The site on this target, a peptidylprolyl isomerase from Myrmicinae ants, posed a problem of mixed chemistry. It consisted largely of loops in which aromatic rings lay among acidic side chains and backbone polar groups. A binder had to cover the rings while replacing the water it displaced from their charged neighbors. All structures and binding effects described here came from computation, with no measurement behind them.

Target sequence: MEDQPKEEWLDIIGNGQLMKKVIKKGTKDVKPIQKDICTLTFTGVLDDGTVVEDQDNVSIQLGDFEVVQGLDLTIPLMELGEIAEIRIDPRFSYGTHGEGSVPPNATITYTVELKAIKDSPDIESLSIKERRELG

Starting design, a 93-residue minibinder: SEELLLAKRKRELERYLARLFQKIVDQIRAGEDFTEEEILRMLGEFRYRYSEDMGPKQFFKRMKEYFKKKGVSPKTAKEVIRLFKEGYRLLLQ

Predicted starting complex, target first:
């Protein structure tokens, strides 16, 4: 246990391109999974402090590309009620082209609060109700 | 036998992706007044104009904007983009 200070940066993929630091702990072991509807508040800033994204109490479907890829990959690691800083290399954000106020090759640091998780079992072929009635 | 299983899985994925692409073409034909050739040209133009070094959030935002510009209805665009997202997720595996 050589790295046990709280609020230490975690290198999610091992190459420094996607880093997560817990600012406020959430509910232990209550985490979202793919297709869940997550309610978020988040602010994205450039290294110079410029705010490039600012969303309050927005709901997104996890893994549906409604947020940058770095967030879709990292939010499943967050617990309900957690506040985290997530530092995202341009490879997982807006790339070499940028977008709007995000310049080319920009690293963005997000502060994200995971406010709610709602199950969204959108099954194209069968509903949960239909499976129960067949069984 | 592991080589045969991997080859079978790859072929199954390729068949599924081909069917998904055909569903996309059919969805646009059903909702809009385009020939198949016009649809394939439109999709090819999008691919050329919006390169793969764009992240998926930007890619799908641009796709929605492109379909609107080409006169594809919002209802058709929404369903087509859902199908493209399905394919994109499979390719990430």
């Amino acid at each position: 246990m050589e790295d046990q200070p709280k609020e230490e940066w975690l290198d999610i993929i091992g190459n420094g391109q996607l880093m997560k630091k817990v600012i406020k702990k959430g509910t232990k072991d209550v985490k979202p999974i793919q297709k869940d509807i997550c309610t978020l508040t988040f602010t994205g800033v450039l290294d110079d402090g410029t705010v490039v994204e600012d969303q309050d109490n927005v709901s997104i479907q996890l893994g549906d590309f409604e947020v940058v890829q770095g967030l879709d990959l990292t939010i499943p690691l967050m617990e309900l009620g957690e506040i985290a800083e997530i530092r995202i290399d341009p490879r997982f954000s807006y790339g070499t082209h940028g977008e709007g106020s995000v310049p080319p090759n920009a690293t963005i640091t997000y502060t994200v609060e995971l406010k709610a998780i709602k199950d969204s079992p959108d099954i194209e072929s069968l509903s949960i109700k239909e499976r129960r009635e067949l069984g | 036998s592991e080589e045969l299983l991997l080859a079978k899985r790859k072929r199954e994925l390729e068949r599924y992706l081909a069917r998904l692409f055909q569903k996309i073409v059919d969805q646009i034909r059903a909702g809009e007044d385009f020939t198949e050739e016009e649809i394939l040209r439109m999709l090819g133009e999008f691919r050329y104009r919006y390169s793969e070094d764009m992240g998926p959030k930007q890619f799908f935002k641009r796709m929605k904007e492109y379909f609107k510009k080409k006169g594809v209805s919002p209802k058709t665009a929404k369903e087509v983009i859902r199908l493209f997202k399905e394919g994109y997720r499979l390719l990430l595996q």

The starting design met the target through its second, third and fourth helices and served as the first running best. Every substitution below was made in the binder.

## Candidate 1: K85Y, Y88T, R89Y

Owing to K85Y, Y88T and R89Y, the predicted complex weakened greatly. On binder helix 4, K85 and R89 had formed salt bridges with target D64, and all three original residues had packed against target F65. The candidate could not be placed reliably on the target. Tyrosine cannot pair charges with aspartate and threonine offers little surface to a ring, so any of the three could have contributed.

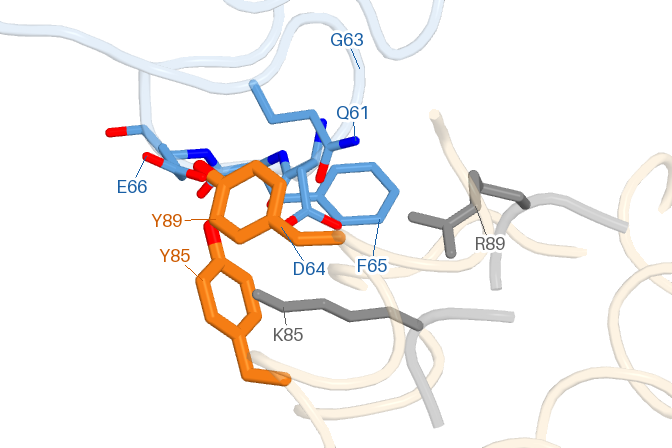
Binder K85Y and R89Y near target D64 and F65, laid onto the earlier pose, with old side chains gray, new ones orange and target residues blue. Dashes in these pictures mark polar contacts in a single prediction; the text follows the consensus of the predictions, so the two can differ.

## Candidate 2: K57R

Applied to the running best, K57R strongly disfavored predicted binding. Binder K57, on helix 3, had lain against target E66, V67 and V68, with a salt bridge to target E53 and a hydrogen bond to target Y94. Arginine kept the charge, yet no dependable binding arrangement emerged. This suggested that the spot required lysine's shape as well, a slim chain ending in a compact amine.

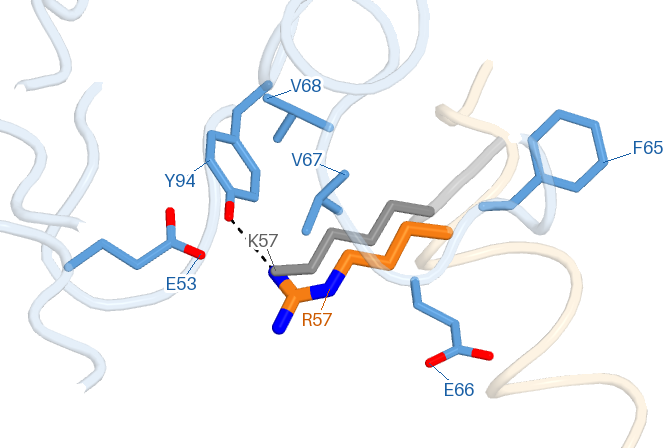
Binder K57R beside target E53, V67, V68 and Y94.

## Candidate 3: D53S, K57D, K85Y

In terms of predicted binding, the combination of D53S, K57D and K85Y was a long step backward from the running best. Binder D53, on helix 2, had hydrogen-bonded to target T96 and H97, while the two lysines had paired with target E53 and D64. The candidate's position was unresolved. Removing both positive charges and adding an acid on a side facing acids plausibly hurt, although no substitution was isolated.

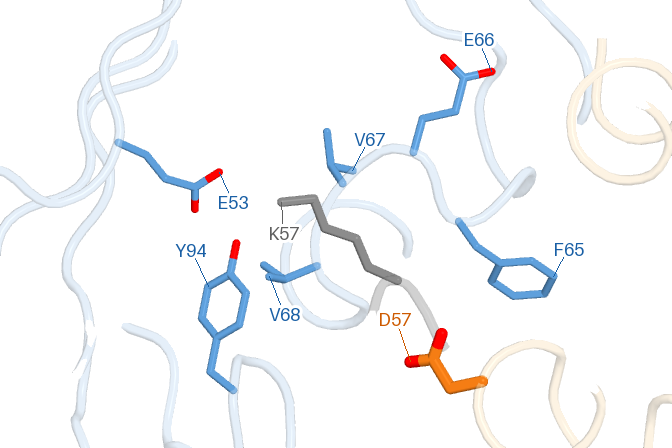
Binder K57D, laid onto the earlier pose, with target E53, E66 and Y94.

## Candidate 4: F60Q, K85E, R89Y

With F60Q, K85E and R89Y, the consequence was that modelled binding worsened sharply. Binder F60, on helix 3, had rested against target F65, next to the salt bridges from binder K85 and R89 to target D64. No trustworthy complex was found. The likely liabilities were a polar amide replacing a ring and a glutamate facing an aspartate.

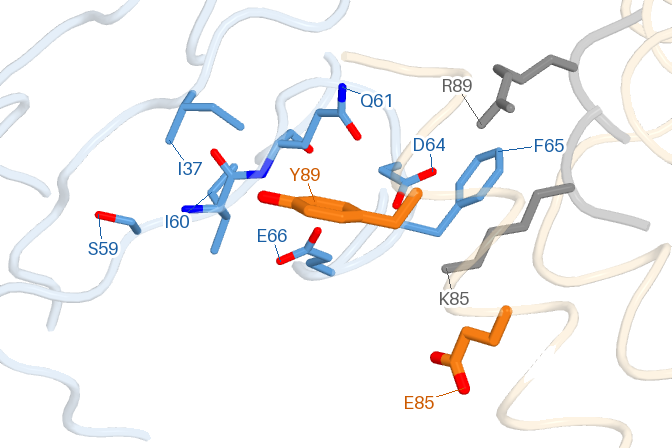
Binder R89Y and K85E, laid onto the earlier pose, near target D64 and F65.

## Candidate 5: D53T, R82Y, Y88V

After D53T, R82Y and Y88V, the binder showed a large predicted gain in affinity over the running best. The pose shifted. Binder T53 kept a hydrogen bond to target T96 and added backbone-to-backbone bonds with target T96 and H97. Binder helix 1 joined in, with K10 and L13 packing on target H97 and E14 hydrogen-bonding to it.

Binder Y82 only grazed target K35, where the arginine had made no lasting contact, and binder V88 still touched target F65. The closer hold on the target's H97 loop probably mattered, but credit could not be divided among the substitutions. All three were carried forward.

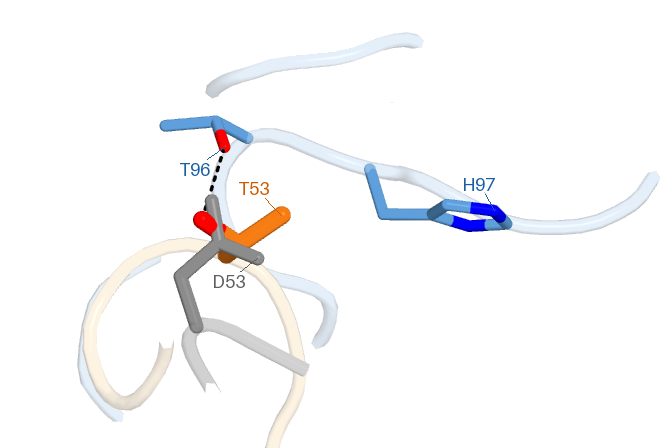
Binder D53T with target T96 and H97.

## Candidate 6: F60Y

Owing to F60Y, the computed complex weakened severely. Binder F60 had packed on target F65, and one added hydroxyl left the binder without a well-defined placement. Presumably this position lacked either room for the hydroxyl or a partner to repay its loss of water.

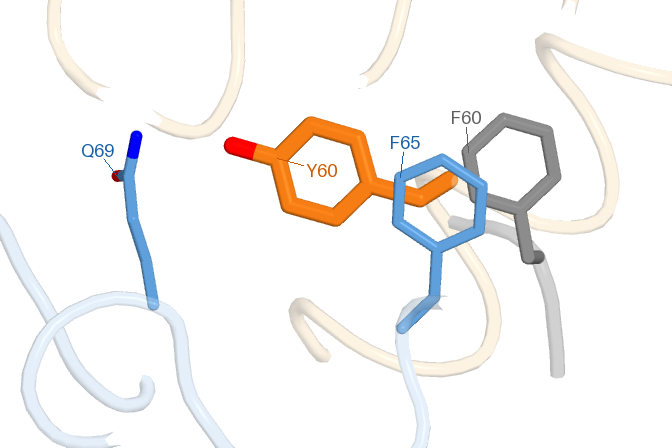
Binder F60Y near target F65 and Q69.

## Candidate 7: K10Y, K57N, K85M

Applied to the running best, K10Y, K57N and K85M heavily disfavored modelled binding. Binder K10 had packed on target H97, and binder K57 and K85 had paired with target E53 and D64. Where the candidate would sit was uncertain. Asparagine is short and neutral, and methionine mimics lysine's chain without its amine, so the loss of both salt bridges was a reasonable suspect.

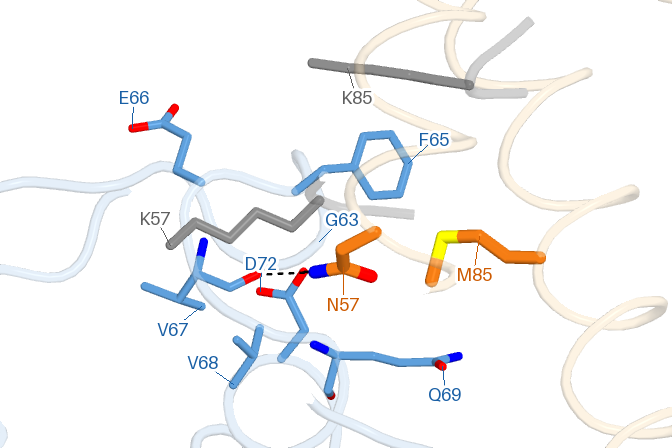
Binder K57N and K85M with target F65, E66, V67 and V68.

## Candidate 8: K57F, Q58N, F60W

In terms of expected binding, the set K57F, Q58N and F60W fell far behind the running best. Besides the contacts of binder K57 and F60, it put at stake those of binder Q58, which had packed on target Y94 and hydrogen-bonded to the backbone of target G98. No convincing complex resulted. Bulkier rings may have crowded helix 3 against the target, while the shorter amide may have fallen short of its partner.

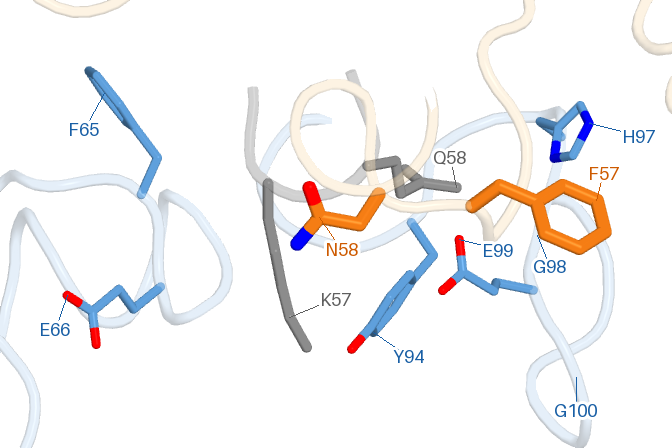
Binder K57F and Q58N, laid onto the earlier pose, with target E66, Y94 and G98.

## Candidate 9: E52Q, Y82K, R89N

For E52Q, Y82K and R89N, the result was that predicted binding worsened. Binder Q52 kept the backbone bond to target T96 but lost the glutamate's salt bridge with target R91. Binder N89 still packed on target F65, but gave up the salt bridge with target D64 and the hydrogen bond to the backbone of target G63. Binder E86 also lost its pairing with target K35. A new salt bridge from binder K82 to target E130, and relief of the like-charge approach between binder R89 and target K35, apparently did not compensate.

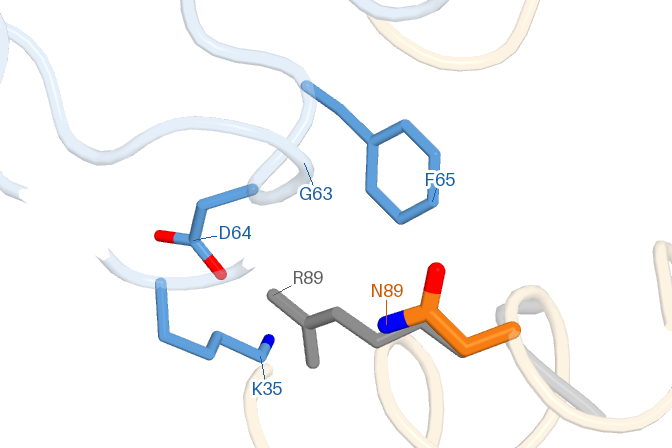
Binder R89N among target K35, G63, D64 and F65.

## Candidate 10: V88Y

After V88Y, the binder showed a predicted gain in affinity over the running best. This restored the starting tyrosine on helix 4. Both residues packed on target F65, so the contacts alone did not explain the gain, though a ring probably covered the phenylalanine more fully. Candidate 5 had thus likely improved despite its valine. Y88 was carried forward.

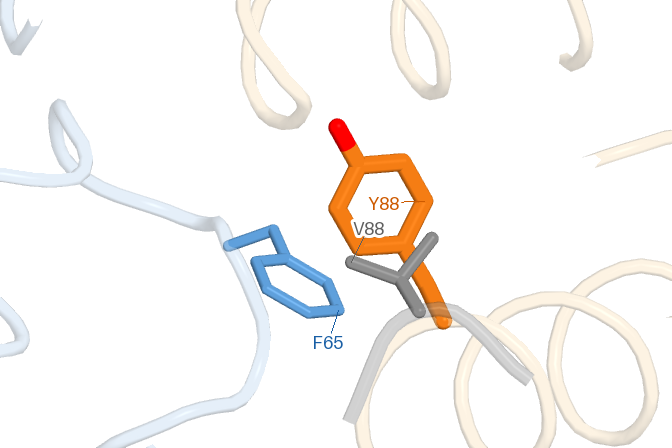
Binder V88Y against target F65.

## Candidate 11: E14K, Q58K, L83I

Owing to E14K, Q58K and L83I, the modelled complex weakened substantially. Binder K14 lost the glutamate's hydrogen bond to target H97. Binder K58 formed a salt bridge with target E99 but abandoned target Y94 and G98. Binder position 83 made no persistent contact either way. Binder T53 also lost its backbone bond to target T96, and binder M54 its packing on target H97. One new charge pair seemed a poor trade for a close fit along this loop.

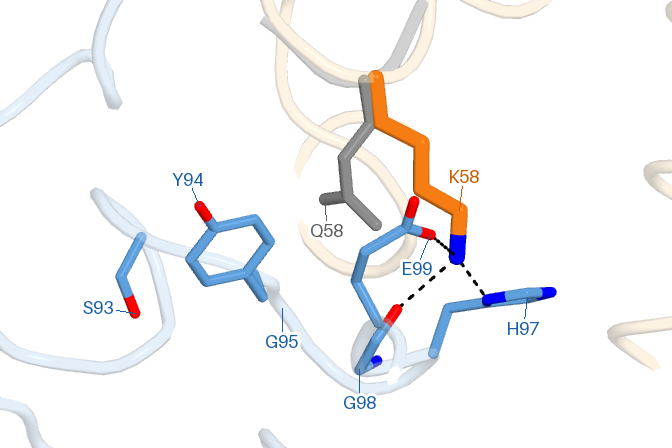
Binder Q58K with target Y94, G98 and E99.

## Candidate 12: T53D

Applied to the running best, T53D strongly disfavored computed binding. The aspartate still packed on and hydrogen-bonded to target H97, but the threonine's backbone bonds to target T96 and H97 were gone. The pose moved, binder K10 and E14 let go of target H97, and binder E52 lost its backbone bond to target T96. Binder Q58 gained packing on target E99. In this background, threonine appeared to keep the binder aligned with the loop.

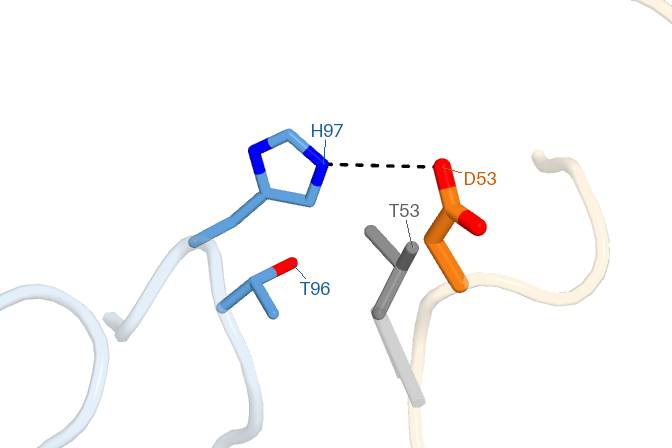
Binder T53D beside target T96 and H97.

## Candidate 13: Q58R, L83T, Y88G

In terms of predicted binding, the trio Q58R, L83T and Y88G was a major step backward from the running best. Binder Q58 had engaged target Y94, G98 and E99, binder Y88 had covered target F65, and binder L83 had no regular target partner. The candidate found no reliable seat. Glycine removes the ring and tends to destabilize helices, and arginine may have fitted the glutamine's place poorly.

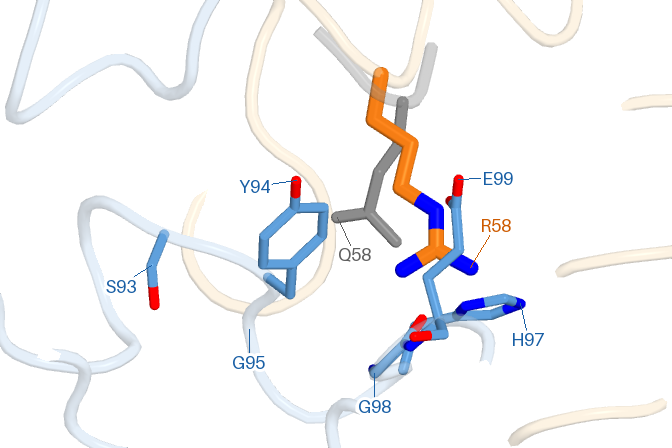
Binder Q58R, laid onto the earlier pose, near target Y94, G98 and E99.

## Candidate 14: E52S, K57W, R89Y

Under E52S, K57W and R89Y, expected binding worsened greatly. Binder E52 had bonded to target T96 through its backbone, which serine could in principle do too. Binder K57 and R89 had supplied salt bridges to target E53 and D64, which neutral rings could not. The complex was too uncertain to inspect, but those lost charges and the added bulk were the likelier causes.

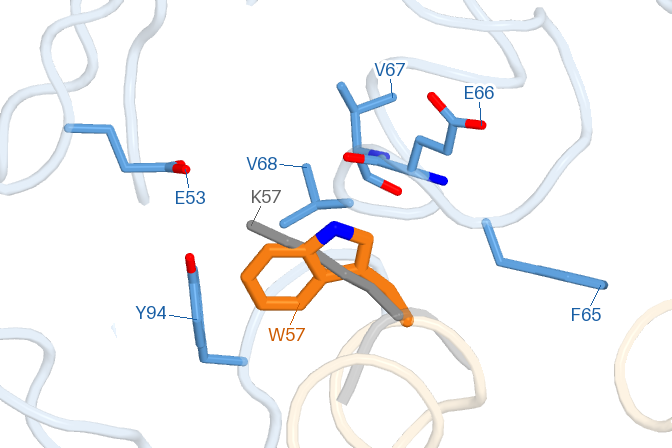
Binder K57W with target E53, V67, V68 and Y94.

## Candidate 15: Y50F, T53D, R62H

After Y50F, T53D and R62H, the binder showed a predicted gain in affinity over the running best. This time binder D53 kept the backbone bonds to target T96 and H97, losing only the packing on H97. On helix 3, binder H62 replaced the arginine's salt bridge to target E99 with a hydrogen bond and packing, and binder Q58 gained a bond to the backbone of target Y94. Binder position 50, on helix 2, had no sustained target contact before or after.

Since T53D alone had been costly, Y50F, R62H or both evidently changed its setting, perhaps by preserving the loop's backbone pairing. All three were carried forward.

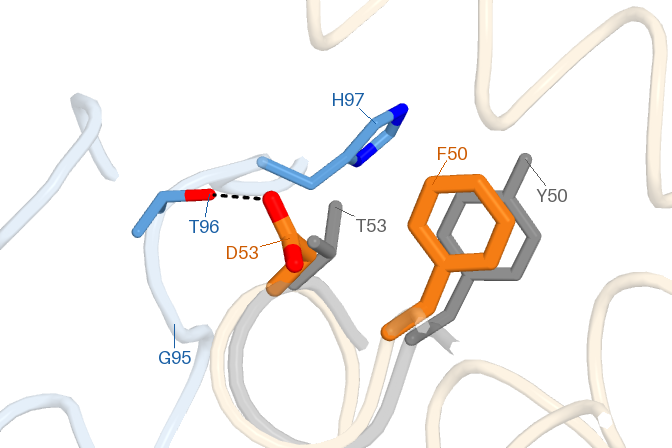
Binder T53D and Y50F near target G95, T96 and H97.

## Candidate 16: L13H, Q58K, E86Y

Owing to L13H, Q58K and E86Y, the predicted complex weakened markedly. Binder H13 kept the packing on target H97 and added a hydrogen bond. Binder K58 still bonded to the backbone of target G98 but left target Y94 for E99. Binder Y86 traded a salt bridge with target K35 for packing on target I128. The pose shifted, binder E14 released target H97, and binder D53 lost its backbone bonds to target T96 and H97. That loosening of the loop probably outweighed the new contacts.

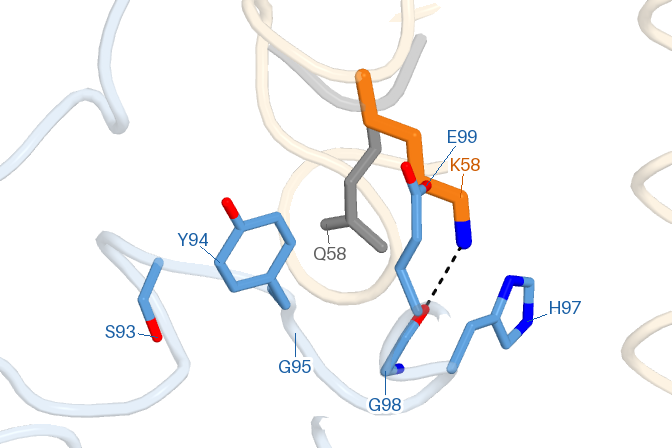
Binder Q58K among target Y94, H97, G98 and E99.

## What the target wanted

Candidate 15 was the best design overall, with a confidently modelled interface and far better predicted binding than the start. Its net substitutions were Y50F, R62H and R82Y, and in this complex binder Y82 packed on target I123 and R131.

Final design: SEELLLAKRKRELERYLARLFQKIVDQIRAGEDFTEEEILRMLGEFRYRFSEDMGPKQFFKHMKEYFKKKGVSPKTAKEVIYLFKEGYRLLLQ

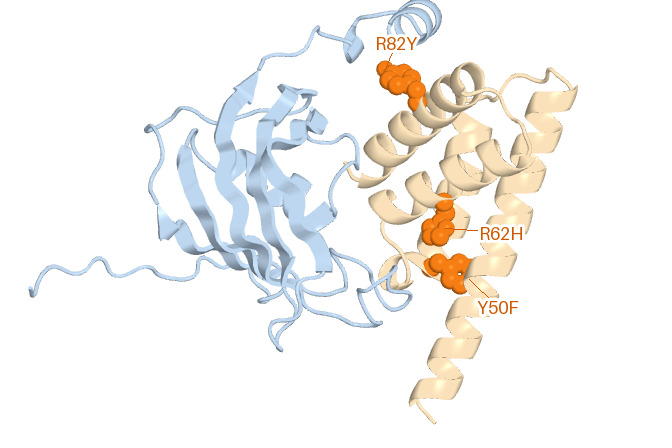
The whole final complex, with the target pale blue, the binder pale orange and side chains differing from the start as orange spheres.

The predictions favored a nonpolar cradle for target F65, built from binder P56, F60, Y88 and L92, with phenylalanine over tyrosine at 60 and tyrosine over valine at 88. Around it they favored positive side chains facing the target's acids: binder K57 for target E53, binder K85 and R89 for target D64, and binder K61 for target E99. Even arginine was a poor replacement at 57, whereas the evidence at 85 and 89 came from combined substitutions and binder K61 was never varied.

Along the target's loop from Y94 to E99, the predictions favored backbone pairing through binder positions 52 and 53, glutamine at 58, and binder K10, L13 and E14 around target H97. Threonine suited binder position 53, and aspartate surpassed it only in the company of F50 and H62. They argued against neutralizing or reversing the charges that faced the target's acids, shrinking the cover on target F65, or gaining a stray contact at the cost of the loop's hydrogen bonds.